Nanobody design against a DUF4864 domain-containing protein

The surface this nanobody covers is a set of strands and a loop near the C-terminus of a DUF4864 domain-containing protein from Alphaproteobacteria. It mixes hydrophobic side chains with charged ones and glycines.

Target: MKHMFRWVAVGLLMGLCATTAGAQGDPAQATVKRVIQEQLSAFAQGDKTGAYSYAAPVIQQRFSNPDIFMQMVTSGYPALISPKIVDFKDYEIRGGRVEQDVMIIASDGSAWMAHYSLQQMEDGLWRISGCWLEKLPGGFV

Starting nanobody: QVQLQESGGGLVQPGGSLRLSCAASGSTSGIDYRGWYRQPPGKQREWVATILESGSLYYADSVKGRFAISRDNAKNTVYLQMNDLKPEDTAVYYCNALRGRVLSWGQGTQVTVSS

The two are predicted to dock like this:
């Protein structure tokens, strides 16, 4: 229910195709993975300022400070709070944008696919511009 | 659809050992994850251990060093070896599997650690 407050970055335009030959160790994907991991760590530690710092301007404009941002996360994205398994799945790189799917196993055993969107800022840093949680079927009965 | 059946639970003294089994049947190809959870009396279900398709192993801090998850792909079975059992390990133990982006759960097996 709470994942109804999800954010989806709509920016999948046909851009430059960055087909990576020899995709092992793709620097952009490796950096995006680290950003996501660090934000999840900040959520788990209650570090609202740190968690907010990874959000792109489009998110920060909608949620104007770390307190409001964290209220949105805790009410709408509880599966991102201290997940037990974080497994990075498929990704797509399009210029200064990355779409990254992340399988989340929550502490109660529920499974989610987190659909992350990230943008590279002018200073070269990557920030999270959107996240949509898809609850996978097959809950405990 | 994966069907899962746990076995191997029972009564054991503190310090003892048990091995739980989780046999999978039905559509068993393409399982991403197999895991163990437990529900202690009067408490919520909690994660115990996971084995990924890759073979990577993950454990809850409370069981690390005492429990070992393993699998036998020929039998479509996952095991939980539980050593140095303590009263706080008393719970119903459930296995699960993620296949085709769908979770399946077993019915549970009781483990009781009591003198």
């Amino acid at each position: 229910m709470k994942h109804m407050f999800r954010w989806v970055a709509v920016g999948l335009l046909m851009g430059l195709c960055a087909t990576t030959a020899g995709a092992q160790g793709d620097p952009a994907q490796a950096t995006v993975k680290r950003v996501i991991q660090e934000q999840l760590s900040a959520f788990a530690q209650g570090d609202k300022t740190g968690a907010y710092s990874y959000a792109a301007p489009v998110i920060q404009q909608r949620f104007s400070n770390p307190d409001i941002f964290m209220q949105m996360v805790t009410s709408g994205y509880p599966a991102l709070i201290s997940p037990k398994i974080v497994d990075f799945k498929d990704y797509e790189i399009r210029g200064g944008r990355v779409e990254q799917d992340v399988m989340i196993i929550a502490s109660d055993g529920s499974a989610w696919m987190a659909h992350y969107s990230l943008q590279q800022m002018e200073d070269g840093l990557w920030r999270i511009s959107g996240c949509w949680l898809e609850k996978l079927p097959g809950g405990f009965v | 659809q994966v069907q899962l059946q746990e076995s191997g639970g029972g009564l054991v003294q503190p310090g003892g050992s048990l091995r739980l089994s989780c046999a999978a049947s039905g559509s068993t190809s393409g399982i991403d994850y197999r895991g163990w959870y437990r529900q202690p009396p009067g408490k919520q279900r909690e994660w115990v251990a996971t084995i990924l398709e890759s073979g990577s192993l993950y454990y809850a801090d409370s069981v690390k060093g005492r429990f070992a998850i393993s699998r036998d792909n020929a039998k479509n079975t996952v095991y939980l070896q539980m050593n140095d059992l303590k009263p706080e390990d008393t719970a119903v133990y459930y296995c699960n599997a993620l296949r085709g982006r769908v979770l399946s759960w077993g019915q549970g097996t009781q483990v009781t650690v009591s003198s």

All structures and binding outcomes here are computed, not measured. Numbering is sequential along each chain rather than by an antibody scheme. Each step makes substitutions in the template, the best nanobody so far, and is compared with it.

1. Does R101K, in CDR3, improve predicted binding? No, it is a large regression. The template's R101 forms a salt bridge with target E134 and rests on M113 and L136. Lysine keeps the charge, yet the variant cannot be placed reliably, so arginine's reach and flat, branched tip may matter.

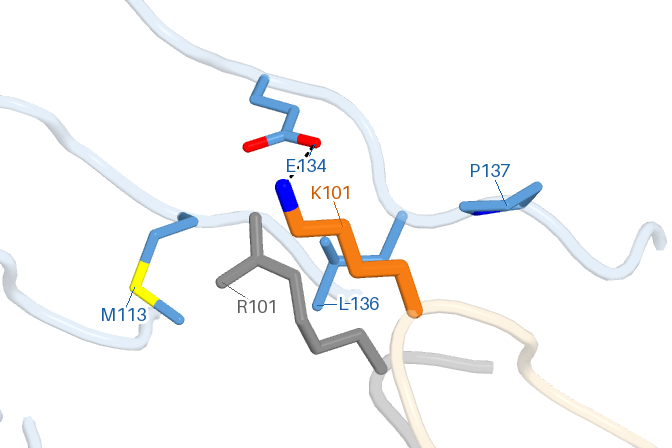
R101K near target M113, E134 and L136, with the old side chain gray, the new one orange and target residues blue. These views use one predicted model apiece and draw its polar contacts as dashes; the text counts only contacts that most of the models share.

2. What is the expected effect of T50F, in CDR2? It is expected to diminish binding greatly. The nanobody's small T50 sits against target I85. With phenylalanine no dependable complex emerges, perhaps because this spot suits a small, partly polar side chain.

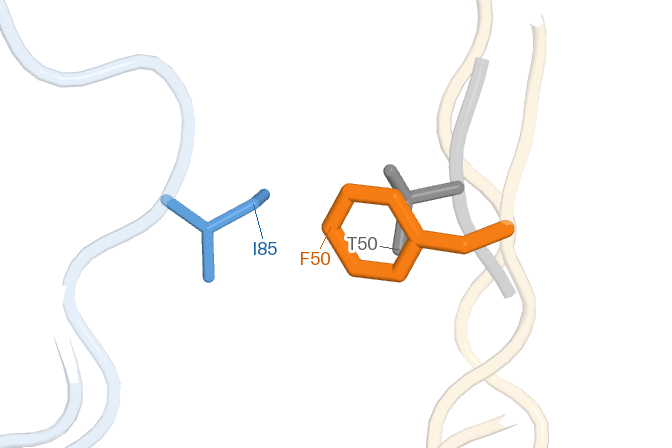
T50F beside target I85.

3. What is the net effect of Y58W in CDR2 with R101S in CDR3? A large loss in predicted binding. Tryptophan enlarges the ring lying on target I85, while serine gives up the charge that pairs with target E134. The binding mode becomes uncertain, and either substitution could be responsible.

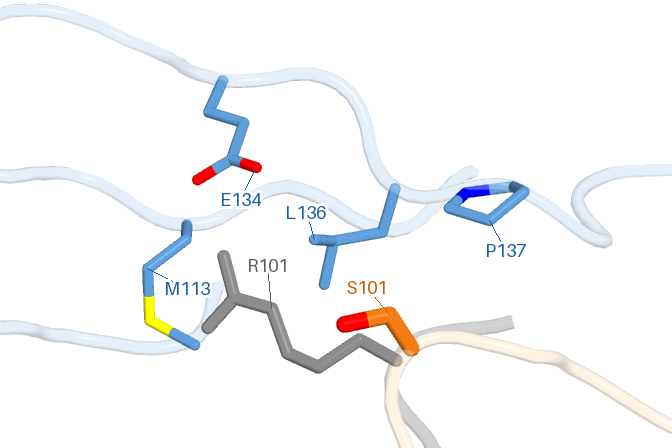
R101S with target M113, E134 and L136.

4. Is L103H, in CDR3, a predicted improvement? No, a large regression. The nanobody's L103 touches target S110, A111 and G138 and shares a backbone hydrogen bond with P137. The histidine variant has no trustworthy placement; a rigid ring may fit this niche less well than a flexible chain.

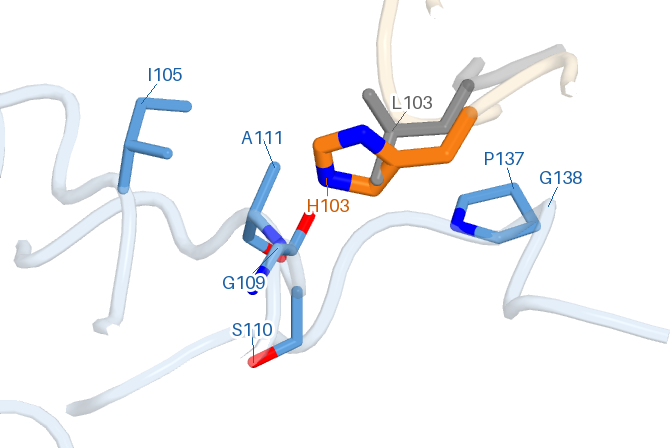
L103H, overlaid on the template's pose, near target S110, A111, P137 and G138.

5. How should Y58K with L103Y affect binding? The pair is expected to weaken it sharply. Lysine brings a charge to hydrophobic target I85, and tyrosine brings a large ring toward target A111 and G138. Both are plausible liabilities, but the model is too uncertain to separate them.

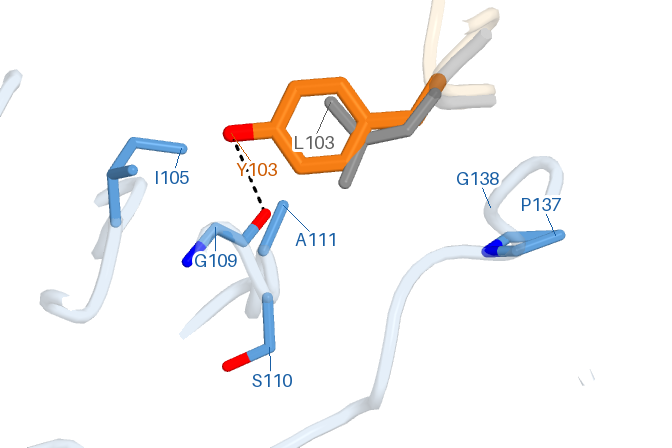
L103Y near target S110, A111, P137 and G138.

6. What is the net result of L98Y, in CDR3? A large predicted loss. The nanobody's L98 lies against target M103 and L136, a good hydrophobic match. With tyrosine there is no reliable complex, suggesting too little room for the ring.

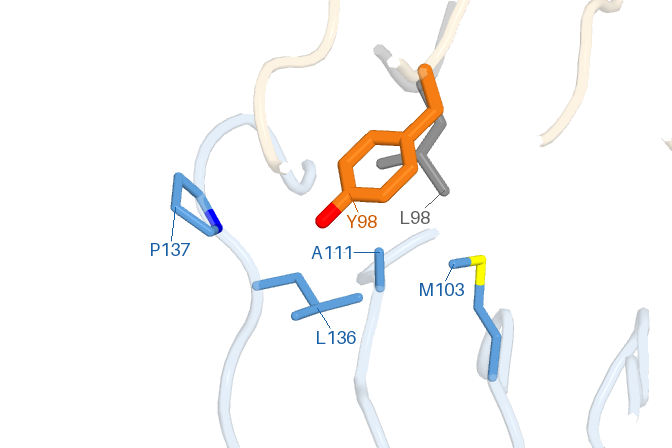
L98Y with target M103 and L136.

7. Does Y33W, in CDR1, improve predicted binding? Yes, and it becomes the template. Like tyrosine, tryptophan hydrogen-bonds to target D87 and covers M103 and I105, but it also reaches I104. The broader ring probably covers these strands better while still supplying a hydrogen-bond donor. Elsewhere, nanobody D32 now meets target M103 and framework Y37 bonds to the backbone of target G109, though some contacts go, including framework R45's bond to target D108.

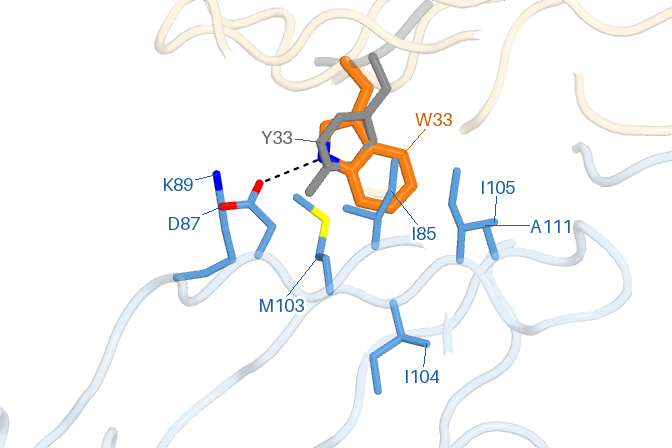
Y33W among target D87, M103, I104 and I105.

8. What is expected of R101F with L103V? Greatly diminished binding. In this template, R101 forms salt bridges with target D101 and E134, which phenylalanine cannot make. Valine shortens the side chain lying on target G138. No convincing complex is found, and the blame cannot be divided.

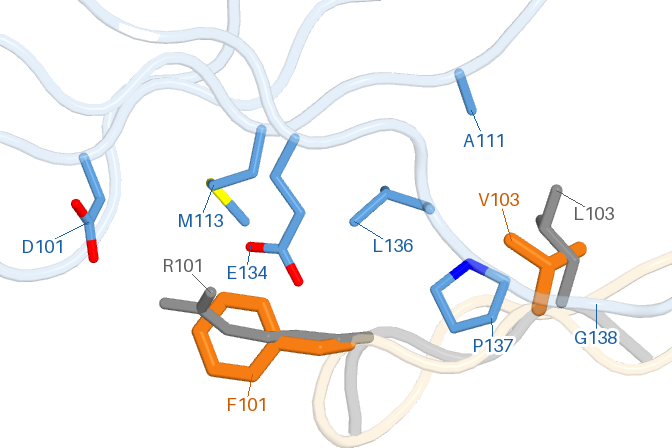
R101F and L103V near target D101, E134, P137 and G138.

9. What is the net effect of T50I? A large loss in modelled binding. Isoleucine looks a natural partner for target I85, yet the variant has no dependable pose. Like phenylalanine, it adds bulk and removes threonine's hydroxyl, and either difference may matter.

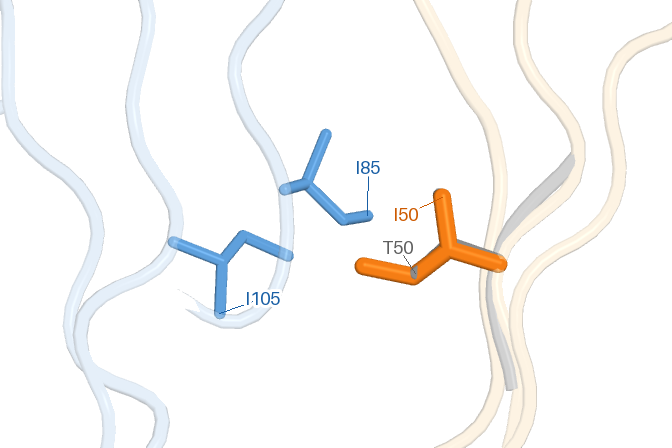
T50I, overlaid on the template's pose, near target I85 and I105.

10. Does L52V in CDR2 with L103Q improve predicted binding? No; it is about the same, and the template stays. Valine only grazes target D87, where leucine rests against it. Glutamine keeps the backbone bond to target P137 and the contact with G138, and adds a hydrogen bond to the backbone of L136. A flexible polar side chain seems tolerable here, although the two effects could cancel.

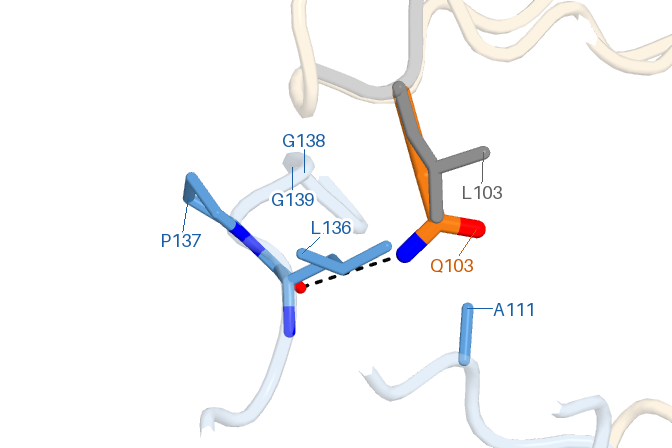
L103Q beside target L136, P137 and G138.

11. What is the expected effect of W33L? It is expected to diminish binding. Leucine still touches target M103 and I105 but loses I104 and the hydrogen bond to D87. Nanobody Y37's bond to target G109 also goes. Hydrophobicity alone appears insufficient at this position.

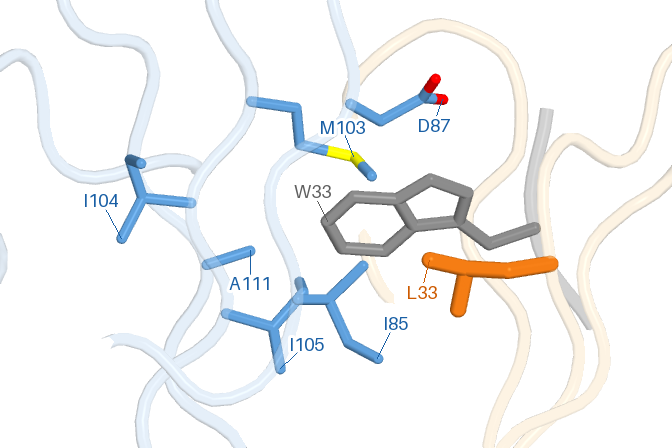
W33L among target D87, M103, I104 and I105.

12. What net change comes with L52H? A large predicted loss. The nanobody's L52 rests on target D87. Histidine could in principle hydrogen-bond to that aspartate, yet the variant cannot be placed with confidence. The contacts do not explain why.

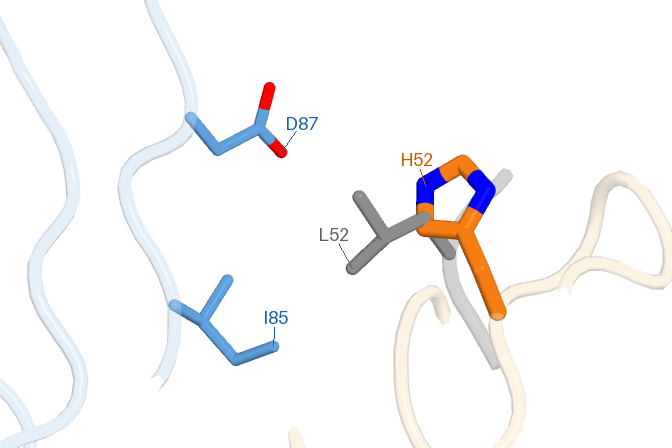
L52H near target I85 and D87.

13. Is D32Y in CDR1 with L103Y a predicted improvement? No, a large regression. The first substitution removes a salt bridge with target K89, and the second again puts a ring beside target G138. The pose is unreliable, and neither substitution is tested alone.

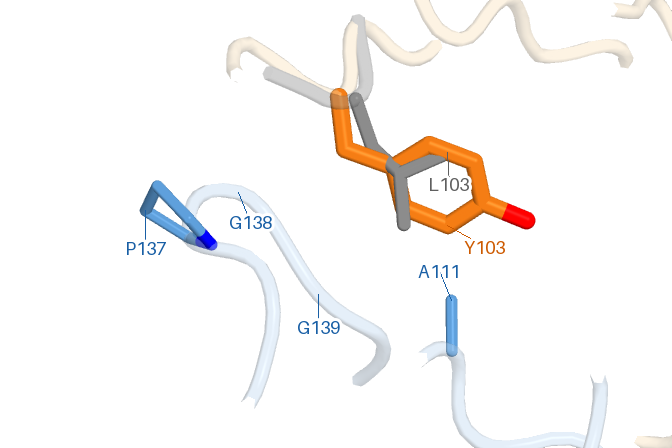
L103Y, overlaid on the template's pose, near target A111, P137 and G138.

14. How should D32S with R101K affect binding? They are expected to reduce it. Serine loses the salt bridge and only brushes target K89. Lysine lies against target H115, giving up the salt bridges to D101 and E134 and the contact with M113. Lost charge pairing is a likely cause, though the share of each position is unknown.

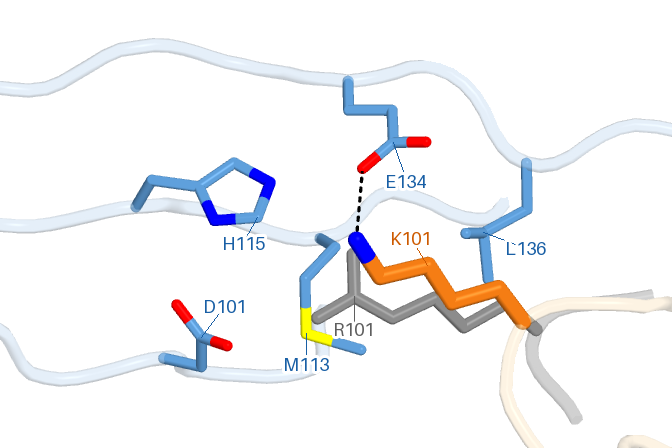
R101K with target D101, M113, H115 and E134.

15. What is the net effect of Y58F with L98V? A large gain in predicted binding, and both pass into the template. Phenylalanine stays on target I85 without the hydroxyl. Valine keeps target M103 but releases L136, which nanobody L103 now contacts along with A111. The smaller residue may let CDR3 settle differently, even though nanobody R101 loses its salt bridge to target E134. The credit belongs to the pair.

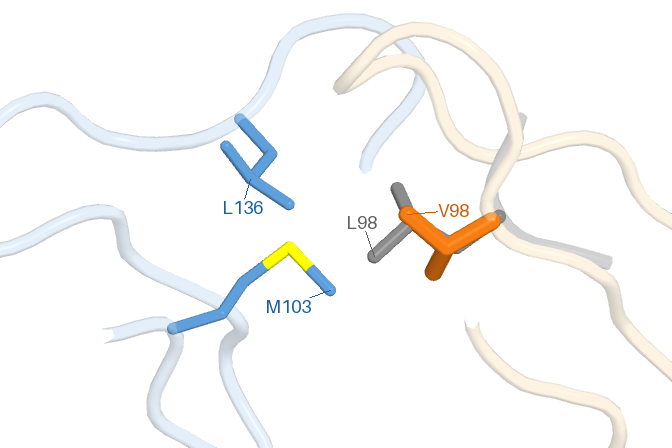
L98V with target M103 and L136.

16. Does D32K with V102R, in CDR3, improve predicted binding? No, it is a large regression. Lysine puts a positive charge opposite target K89, where aspartate forms a salt bridge. Arginine replaces a compact hydrophobic contact with target P137. Either could explain the lack of a reliable complex.

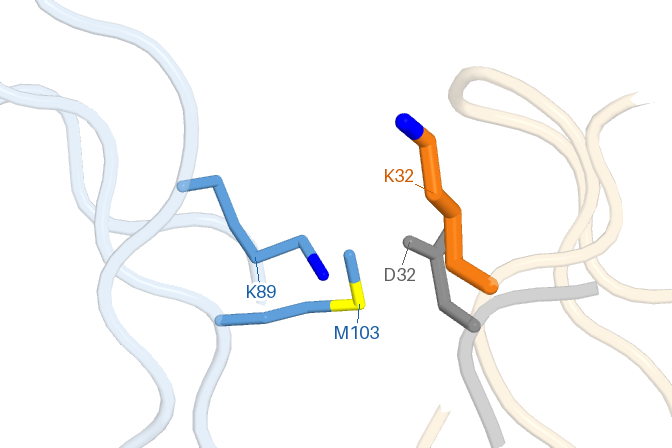
D32K near target K89 and M103.

17. What is the expected effect of F58W with L103A? Binding is expected to fall sharply. Tryptophan adds bulk at target I85, while alanine removes most of the side chain touching target A111, L136 and G138. The placement is uncertain, so crowding and lost packing both remain possible causes.

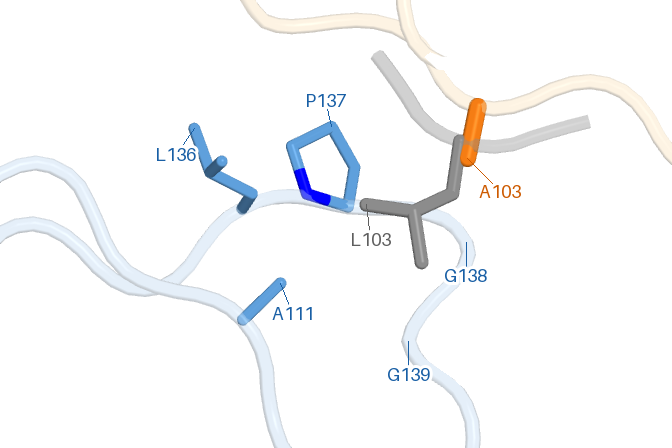
L103A near target A111, L136, P137 and G138.

18. What is the net effect of W33Y with F58Y? A large predicted loss. Y33 keeps the hydrogen bond to target D87 but loses I104 and I105, while Y58 still lies on target I85. Nanobody Y37 loses its bond to target G109, and R101's regained salt bridge to target E134 does not compensate. This variant retains V98, so valine alone does not sustain the template's advantage.

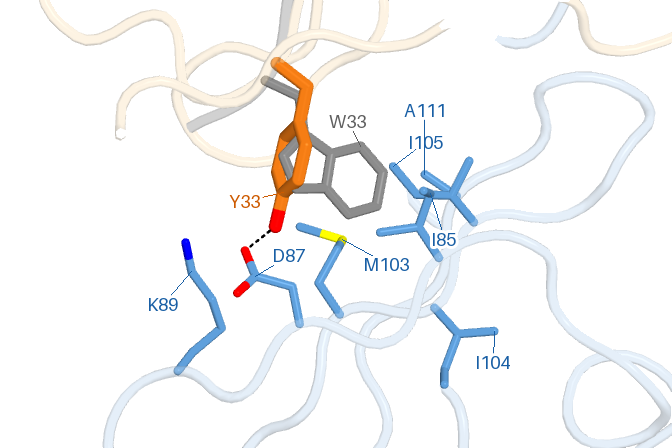
W33Y among target D87, M103, I104 and I105.

The best design is the template from step 15, carrying Y33W, Y58F and L98V. It has a confidently modelled interface and is predicted to bind far better than the starting nanobody.

Final nanobody: QVQLQESGGGLVQPGGSLRLSCAASGSTSGIDWRGWYRQPPGKQREWVATILESGSLFYADSVKGRFAISRDNAKNTVYLQMNDLKPEDTAVYYCNAVRGRVLSWGQGTQVTVSS

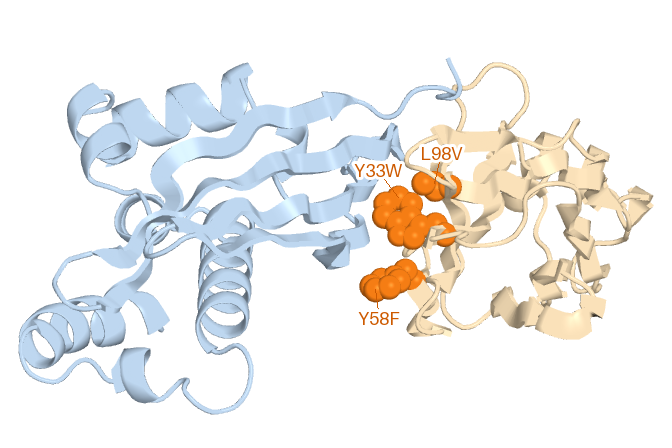
The final complex, with the target pale blue, the nanobody pale orange and the side chains that differ from the start as orange spheres.

On the target's strands, the predictions favor tryptophan at nanobody position 33, covering target M103, I104 and I105 while bonding to D87. They favor small T50 and the ring of F58 on target I85, L52 against target D87, and compact V98 on target M103, with F58 and V98 supported as a pair. At the charged sites they favor keeping nanobody D32 opposite target K89 and nanobody R101 opposite target D101.

Along the target's loop, the preferred design keeps nanobody V102 on P137 and a flexible leucine at position 103, where glutamine may also serve. Framework Y37, R45, W47 and W105, never varied, complete the interface at target G109, F140, I85 and G138.

The predictions disfavor larger hydrophobic residues at nanobody position 50, histidine at 52 or 103, tyrosine at 98, leucine at 33 and even lysine at 101. Replacing D32 or V102, placing tryptophan or lysine at 58, and putting tyrosine or a short side chain at 103 also look unfavorable, but that evidence comes only from paired substitutions.